# Notebook: a minibinder against a DNA repair protein from Pontixanthobacter

Target, DNA repair protein from Pontixanthobacter (possibly one domain of it): MTFLTYLRERLCRGAKEHLLVIFCDRQGRYLEDAEMGWGTSHSIHLNIAQLFRRALSIDAASMVLAHNHPSGSCHPSEDDIEATRKLVSAGSLLGFEIKDHIIVTQKMAYSMRAGGQL

Starting design, a minibinder of 67 residues: MSEFYKSFAEQKNLKNPSREAYEYMLSLEILNFQMLAKRAGEPADEEEVRRKALASVEAIIAEARAQ

Modelled complex:
Amino acid sequence: MTFLTYLRERLCRGAKEHLLVIFCDRQGRYLEDAEMGWGTSHSIHLNIAQLFRRALSIDAASMVLAHNHPSGSCHPSEDDIEATRKLVSAGSLLGFEIKDHIIVTQKMAYSMRAGGQL
Amino acid sequence: MSEFYKSFAEQKNLKNPSREAYEYMLSLEILNFQMLAKRAGEPADEEEVRRKALASVEAIIAEARAQ
């Protein structure tokens, strides 16, 4: 099972957008993951504070984010990009790396790192 | 039609990935097999994880080349 297949199994469920956050240590090793809220700009602001509180509590140094688009398009929305930029900005101030934000659909995937949004 | 979004495969040029793209794909597959081992309640043996991750990346490239 590949990373993208795993993400699809975790995220491509029903008609809703789900977010997975994968926390890694200073060596890039997996620590834990969590499903968190996605889909509103106000929700993501609140989730940013909770996300970093959790990261600090487990001594994480980086994270990978992934979410799905039920539409079948892996195109990041303007809200997706804005929320990601806010996370990157906050992470930079804390010395914390956002390694990637990946959008998955049943058949497609998009990496914001490869696409230049990171 | 510049508005279409490239699949992860197209973004990474999976038929002939650069060294940097290959190493990034490998880092994601290492993370994947670490997650799978932990969720299965199994040790994440570093050598075994790396072997599985390398095999996974090579399979992804082979599949892309077959299309």

All structures and outcomes here were computed, not measured, and the predicted effects on binding may be mistaken.

## 1. Asparagine in place of Ser7

Trial 1 put asparagine in place of Ser7, on the binder's first helix, with the starting design as the parent sequence. The change was predicted neither to stabilize nor to destabilize the complex, and the parent sequence stayed as it was. Ser7 had made only marginal contact with the target's Met108 and Ala109. Asn7 sat more firmly against Met108 but gained no hydrogen bond. A slightly larger polar side chain at the edge of a contact probably had little to add here.

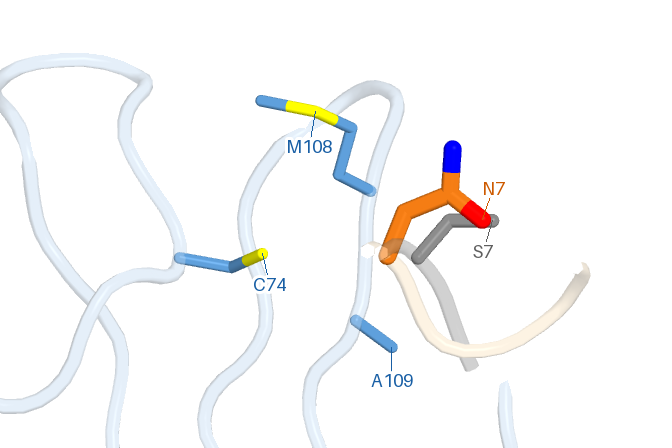
Close-up of asparagine in place of Ser7, with the old side chain in gray, the new one in orange and the target's Cys74, Met108 and Ala109 in blue. These views use one predicted model apiece and draw its polar contacts as dashes; only those that persist from model to model count as bonds in the text.

## 2. Tryptophan in place of Asn32

This trial put tryptophan in place of Asn32, on the binder's second helix. By the score it was level with the parent sequence, which was kept. Asn32 had hydrogen-bonded to the backbone of the target's Met1 and touched its Phe3. Trp32 kept that hydrogen bond and spread over Met1, Thr2, Phe3 and Tyr6 of the target. Elsewhere, the binder's Phe4 gained contacts with the target's Lys107, Met108 and Ala109, while Glu29 and Met35 lost Phe3 and Leu36 lost Tyr6. The bulky ring may have gained surface partly at its neighbors' expense.

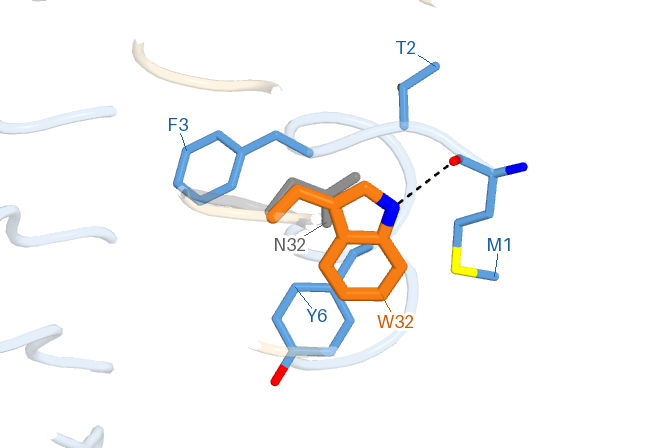
Close-up of tryptophan in place of Asn32, with the target's Met1, Thr2, Phe3 and Tyr6.

## 3. Alanine in place of Arg39

Here alanine took the place of Arg39, farther along the second helix. The model made the new design neither more nor less likely to bind, and the change was not carried forward. Arg39 had hydrogen-bonded to the target's Tyr6 and lain against Tyr6 and Arg10, and its positive charge was close to the like charge of Arg10. Ala39 made no steady contact with the target, and the binder's Met35 lost Phe3. Losing a hydrogen bond and losing a charge repulsion may roughly have canceled out.

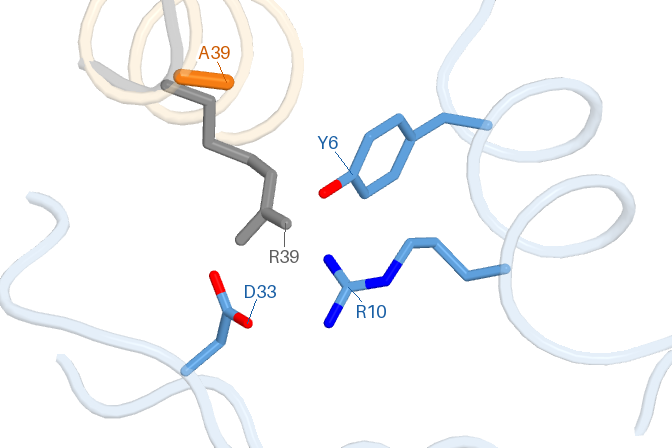
Close-up of alanine in place of Arg39, with the target's Tyr6, Arg10 and Asp33.

## 4. Alanine in place of Asn32

Trial 4 returned to position 32, this time with alanine in place of Asn32. No real difference was predicted, and the parent sequence stood. The small side chain could not keep the hydrogen bond to the backbone of the target's Met1, though it rested on Thr2 and Phe3. Around it, the binder's Leu28 and Glu29 picked up Met1, and Glu29 hydrogen-bonded to the backbone of Thr2 but lost its contact with Phe3. Ile60 let go of Thr2. These new contacts may have made up for the lost hydrogen bond.

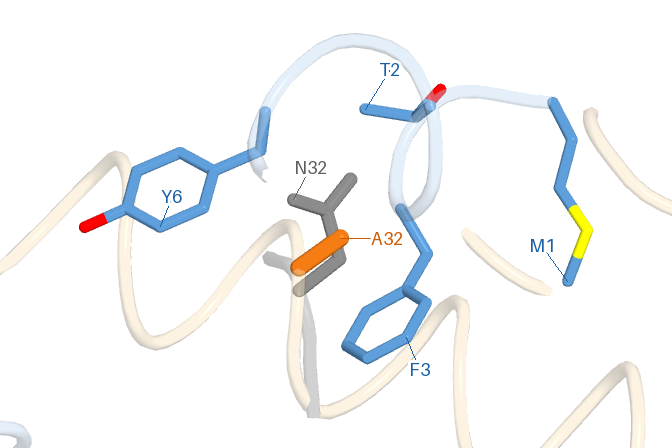
Close-up of alanine in place of Asn32, with the target's Met1, Thr2, Phe3 and Tyr6.

## 5. Aspartate in place of Asn32

Aspartate in place of Asn32 was predicted to destabilize the complex, and it was dropped. Asp32 touched the target's Thr2 and Phe3, just as alanine had, and it too lacked the hydrogen bond to the backbone of Met1. The binder's Glu29 again lost Phe3, while Phe4 gained Ala109. Since alanine gave up the same hydrogen bond without a predicted penalty, that loss alone does not account for the result. The negative charge that aspartate brought to this spot is the likelier cause.

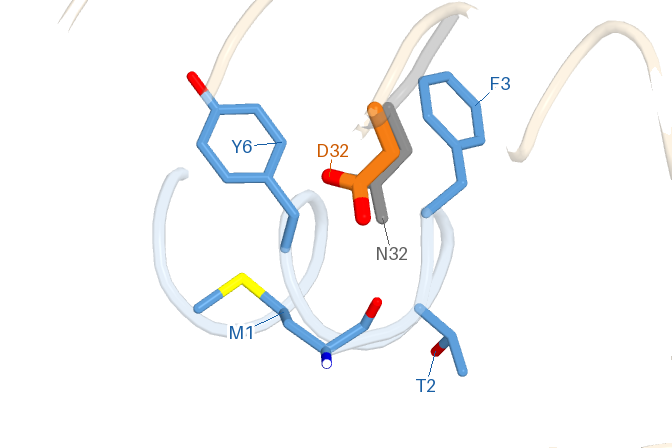
Close-up of aspartate in place of Asn32, with the target's Met1, Thr2, Phe3 and Tyr6.

## 6. Phenylalanine in place of Lys12

In trial 6, phenylalanine replaced Lys12, near the end of the first helix. The new design was superior by the score and became the parent sequence. Lys12 had made only a glancing contact with the target's Ala114, whereas Phe12 lay against both Ser111 and Ala114. The binder's Phe4 also gained Lys107, Met108 and Ala109 on the target. An uncharged aromatic ring probably suits this small, uncharged patch better than a charged lysine does.

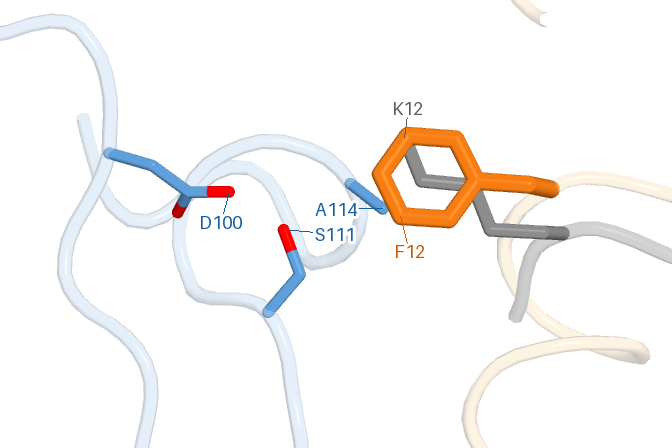
Close-up of phenylalanine in place of Lys12, with the target's Asp100, Ser111 and Ala114.

## 7. Glutamate in place of Leu28

With Phe12 now in the parent sequence, trial 7 put glutamate in place of Leu28, on the second helix. It was predicted to destabilize the complex strongly, and the parent sequence was retained. Leu28 had rested on the target's Phe3, one nonpolar side chain against another. The model gave no pose for the glutamate variant that could be trusted, so its own contacts cannot be read. A charged side chain in place of a greasy one facing Phe3 is a plausible reason for the large drop.

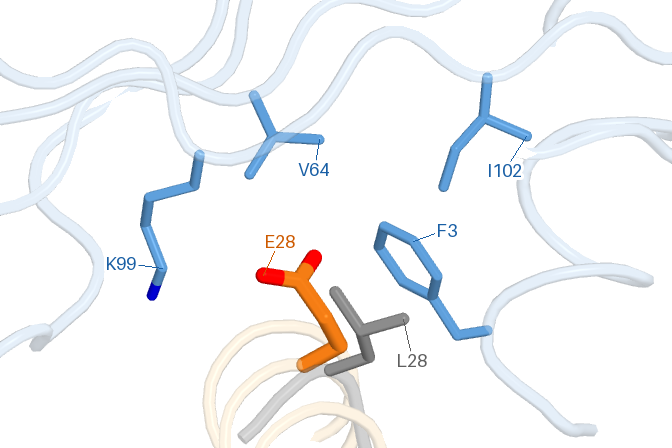
Close-up of glutamate in place of Leu28, laid onto the earlier design's pose, with the target's Phe3, Val64, Lys99 and Ile102.

## 8. Tyrosine in place of Lys38

Tyrosine in place of Lys38, on the second helix, left the predicted stability of the complex essentially unchanged, and it was not adopted. In the parent sequence, Lys38 lay against the target's Tyr30, in a loop. Tyr38 lay against the same residue, and no other contact was seen to shift. Either the long aliphatic part of lysine or an aromatic ring can cover a tyrosine, which may be why the two ranked alike.

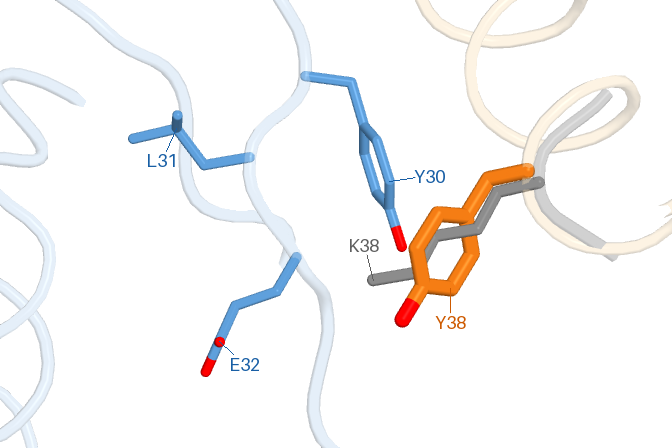
Close-up of tyrosine in place of Lys38, with the target's Tyr30, Leu31 and Glu32.

## 9. Leucine in place of Ile60

Trial 9 moved to the third helix, with leucine in place of Ile60. The outcome was again a tie by the score, and the parent sequence was unchanged. Ile60 had touched the target's Thr2, and Leu60 made no steady contact at all. The two side chains are equally nonpolar and alike in size, and the single contact with Thr2 seems to have counted for little.

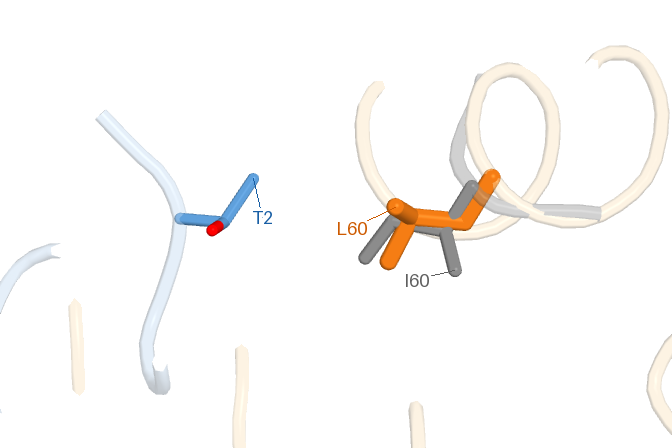
Close-up of leucine in place of Ile60, with the target's Thr2.

## 10. Arginine in place of Gln34

Arginine in place of Gln34, on the second helix, was less likely to bind, by the model, and was set aside. Gln34 had hydrogen-bonded to the backbone of the target's Tyr30 and lain against that residue. Arg34 hydrogen-bonded to the backbone of Gly28 instead and came up against Arg29. The binder's Phe8 also lost Ile102, and Leu36 lost Met1. Placing one positive charge beside another probably contributed to the loss.

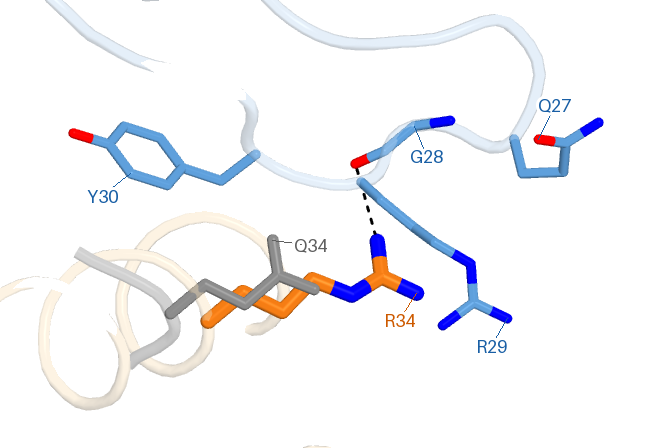
Close-up of arginine in place of Gln34, with the target's Gln27, Gly28, Arg29 and Tyr30.

## 11. Alanine in place of Gln11

Alanine in place of Gln11, on the first helix, came out far inferior by the score, and the parent sequence was kept. Gln11 had hydrogen-bonded to the backbone of the target's Ser111 while touching Tyr110, Ser111 and Ala114. Ala11 reached only Ala114. Nearby, the binder's Phe12 lost Ser111, Phe8 lost Ile102 and Leu36 lost Met1. Alanine is too short and nonpolar to replace that hydrogen bond, which probably explains much of the drop.

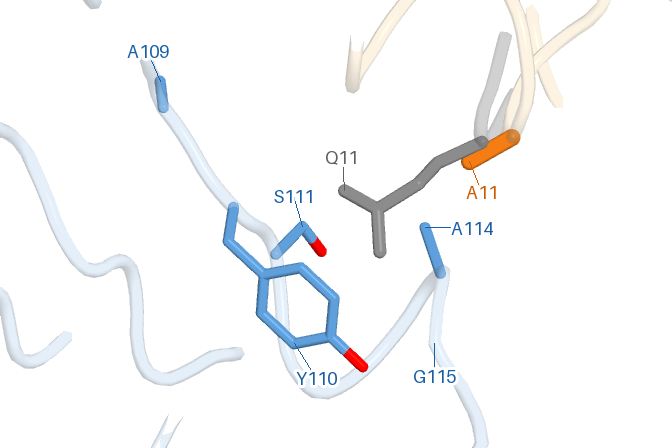
Close-up of alanine in place of Gln11, with the target's Ala109, Tyr110, Ser111, Ala114 and Gly115.

## 12. Leucine in place of Glu29

Leucine in place of Glu29, on the second helix, was predicted to be strongly destabilizing, and it went no further. Glu29 had hydrogen-bonded to the backbone of the target's Phe3 and touched Thr2 and Phe3. Leu29 had only a marginal contact with Met1. The binder's Tyr5 gained a hydrogen bond to Thr5 and Asn32 gained one to the backbone of Phe3, but Leu36 lost Met1 and Tyr6, and Ile60 lost Thr2. Leucine cannot make the side-chain hydrogen bond that glutamate made, and the new bonds elsewhere apparently did not compensate.

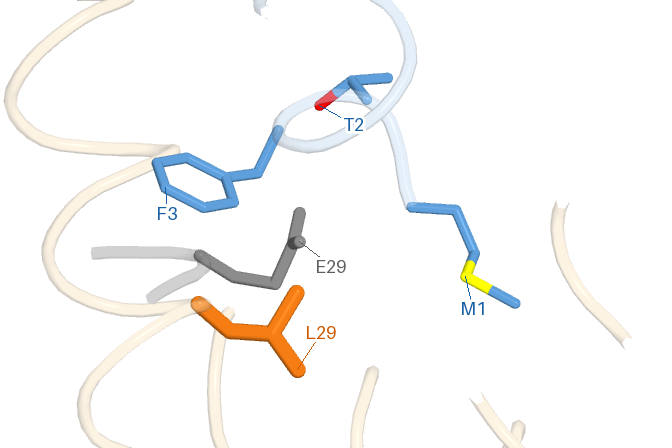
Close-up of leucine in place of Glu29, with the target's Met1, Thr2 and Phe3.

## 13. Histidine in place of Gln11

Trial 13 revisited position 11 with histidine in place of Gln11. The complex was predicted to be less stable, though the drop was smaller than with alanine, and the parent sequence remained. His11 still made a hydrogen bond, but to the backbone of the target's Ala114 rather than Ser111, and it touched Ala114 and Gly115 in place of Tyr110 and Ser111. The binder's Phe12 lost Ser111 and Leu36 lost Met1. A polar side chain that can still hydrogen-bond may explain why histidine fared less badly than alanine.

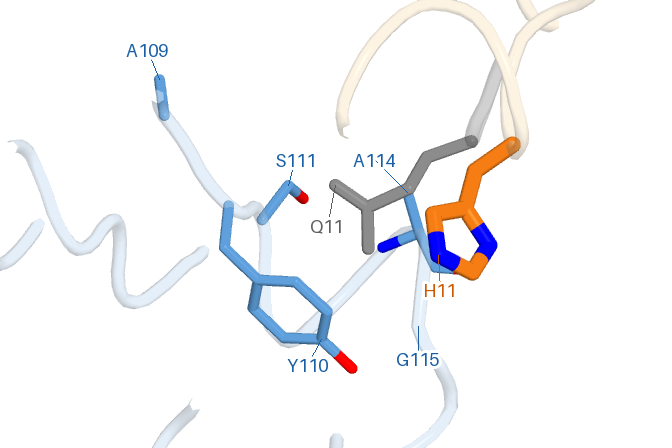
Close-up of histidine in place of Gln11, with the target's Ala109, Tyr110, Ser111, Ala114 and Gly115.

## 14. Asparagine in place of Ser7, with Phe12 present

Trial 14 repeated the change of trial 1, asparagine in place of Ser7, now in a parent sequence that carried Phe12. This time it was predicted to stabilize the complex, and it was carried forward. Both Ser7 and Asn7 hydrogen-bonded to the backbone of the target's Ala109, and the only other shift was that the binder's Tyr5 lost Thr2. The contacts do not explain the gain. The same change had been neutral without Phe12, so its benefit may depend on the surrounding sequence.

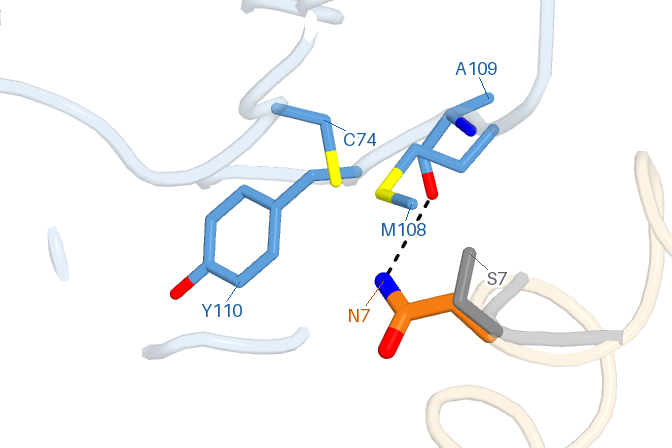
Close-up of asparagine in place of Ser7 in the later parent sequence, with the target's Cys74, Met108, Ala109 and Tyr110.

## 15. Tyrosine in place of Phe12

Tyrosine in place of Phe12 made no appreciable difference by the score, and the parent sequence kept its phenylalanine. Tyr12 held the contacts with the target's Ser111 and Ala114 and added a hydrogen bond to Ser111. That extra bond brought no predicted gain, perhaps because the aromatic ring, common to both side chains, supplies most of what matters here.

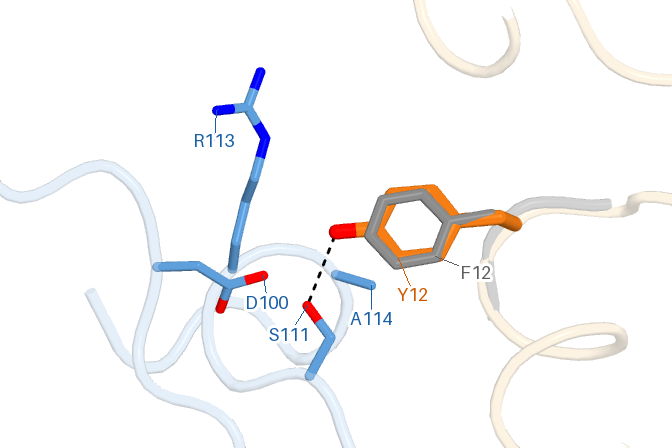
Close-up of tyrosine in place of Phe12, with the target's Asp100, Ser111, Arg113 and Ala114.

## 16. Glutamate in place of Gln34

Trial 16 put glutamate in place of Gln34. It was about as likely to bind as the parent sequence, by the model, and was not taken up. Glu34 kept the hydrogen bond to the backbone of the target's Tyr30 and added a salt bridge with Arg29. The opposite charge fits beside Arg29 where arginine's like charge did not, yet the salt bridge earned no predicted advantage over neutral glutamine.

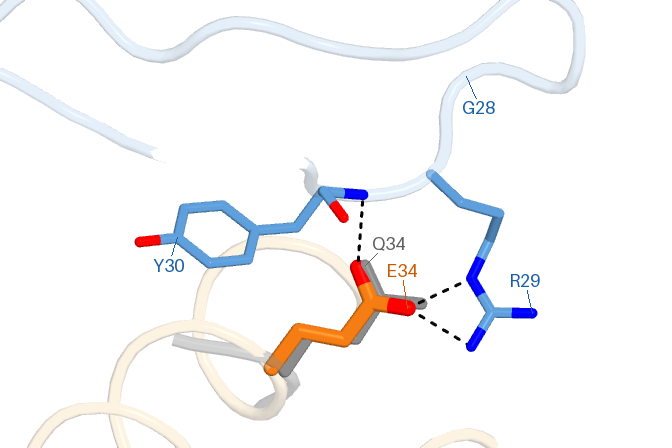
Close-up of glutamate in place of Gln34, with the target's Gly28, Arg29 and Tyr30.

## Final design

The best design was the parent sequence left after trial 14. It differs from the starting design by Asn7 and Phe12, and it was predicted to be far superior to it.

Final design: MSEFYKNFAEQFNLKNPSREAYEYMLSLEILNFQMLAKRAGEPADEEEVRRKALASVEAIIAEARAQ

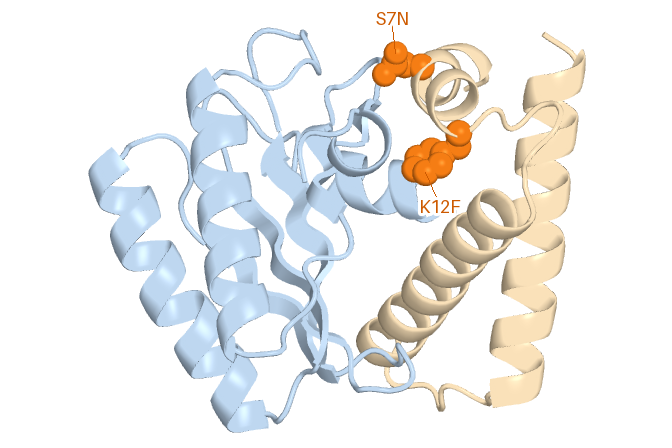
The whole final complex, with the target in pale blue, the binder in pale orange and the side chains that differ from the starting design as orange spheres.

## What this target wants from a binder

On the first helix, the predictions favor an aromatic side chain at position 12, against the target's Ser111 and Ala114, where phenylalanine and tyrosine ranked alike. They favor glutamine at position 11, hydrogen-bonded to the backbone of Ser111; histidine was worse and alanine far worse. Asparagine at position 7 was favored only once Phe12 was present, for reasons the contacts do not show.

On the second helix, the target's Phe3 calls for two different things: a nonpolar side chain at position 28, and at position 29 a glutamate that can hydrogen-bond to its backbone. Near Arg29 and Tyr30, position 34 suits glutamine or glutamate, and a positive charge is best avoided. Position 32 tolerated asparagine, alanine and tryptophan but not the negative charge of aspartate. The single changes tried at positions 38, 39 and 60 mattered little, which makes those positions freer to vary, as far as these predictions go.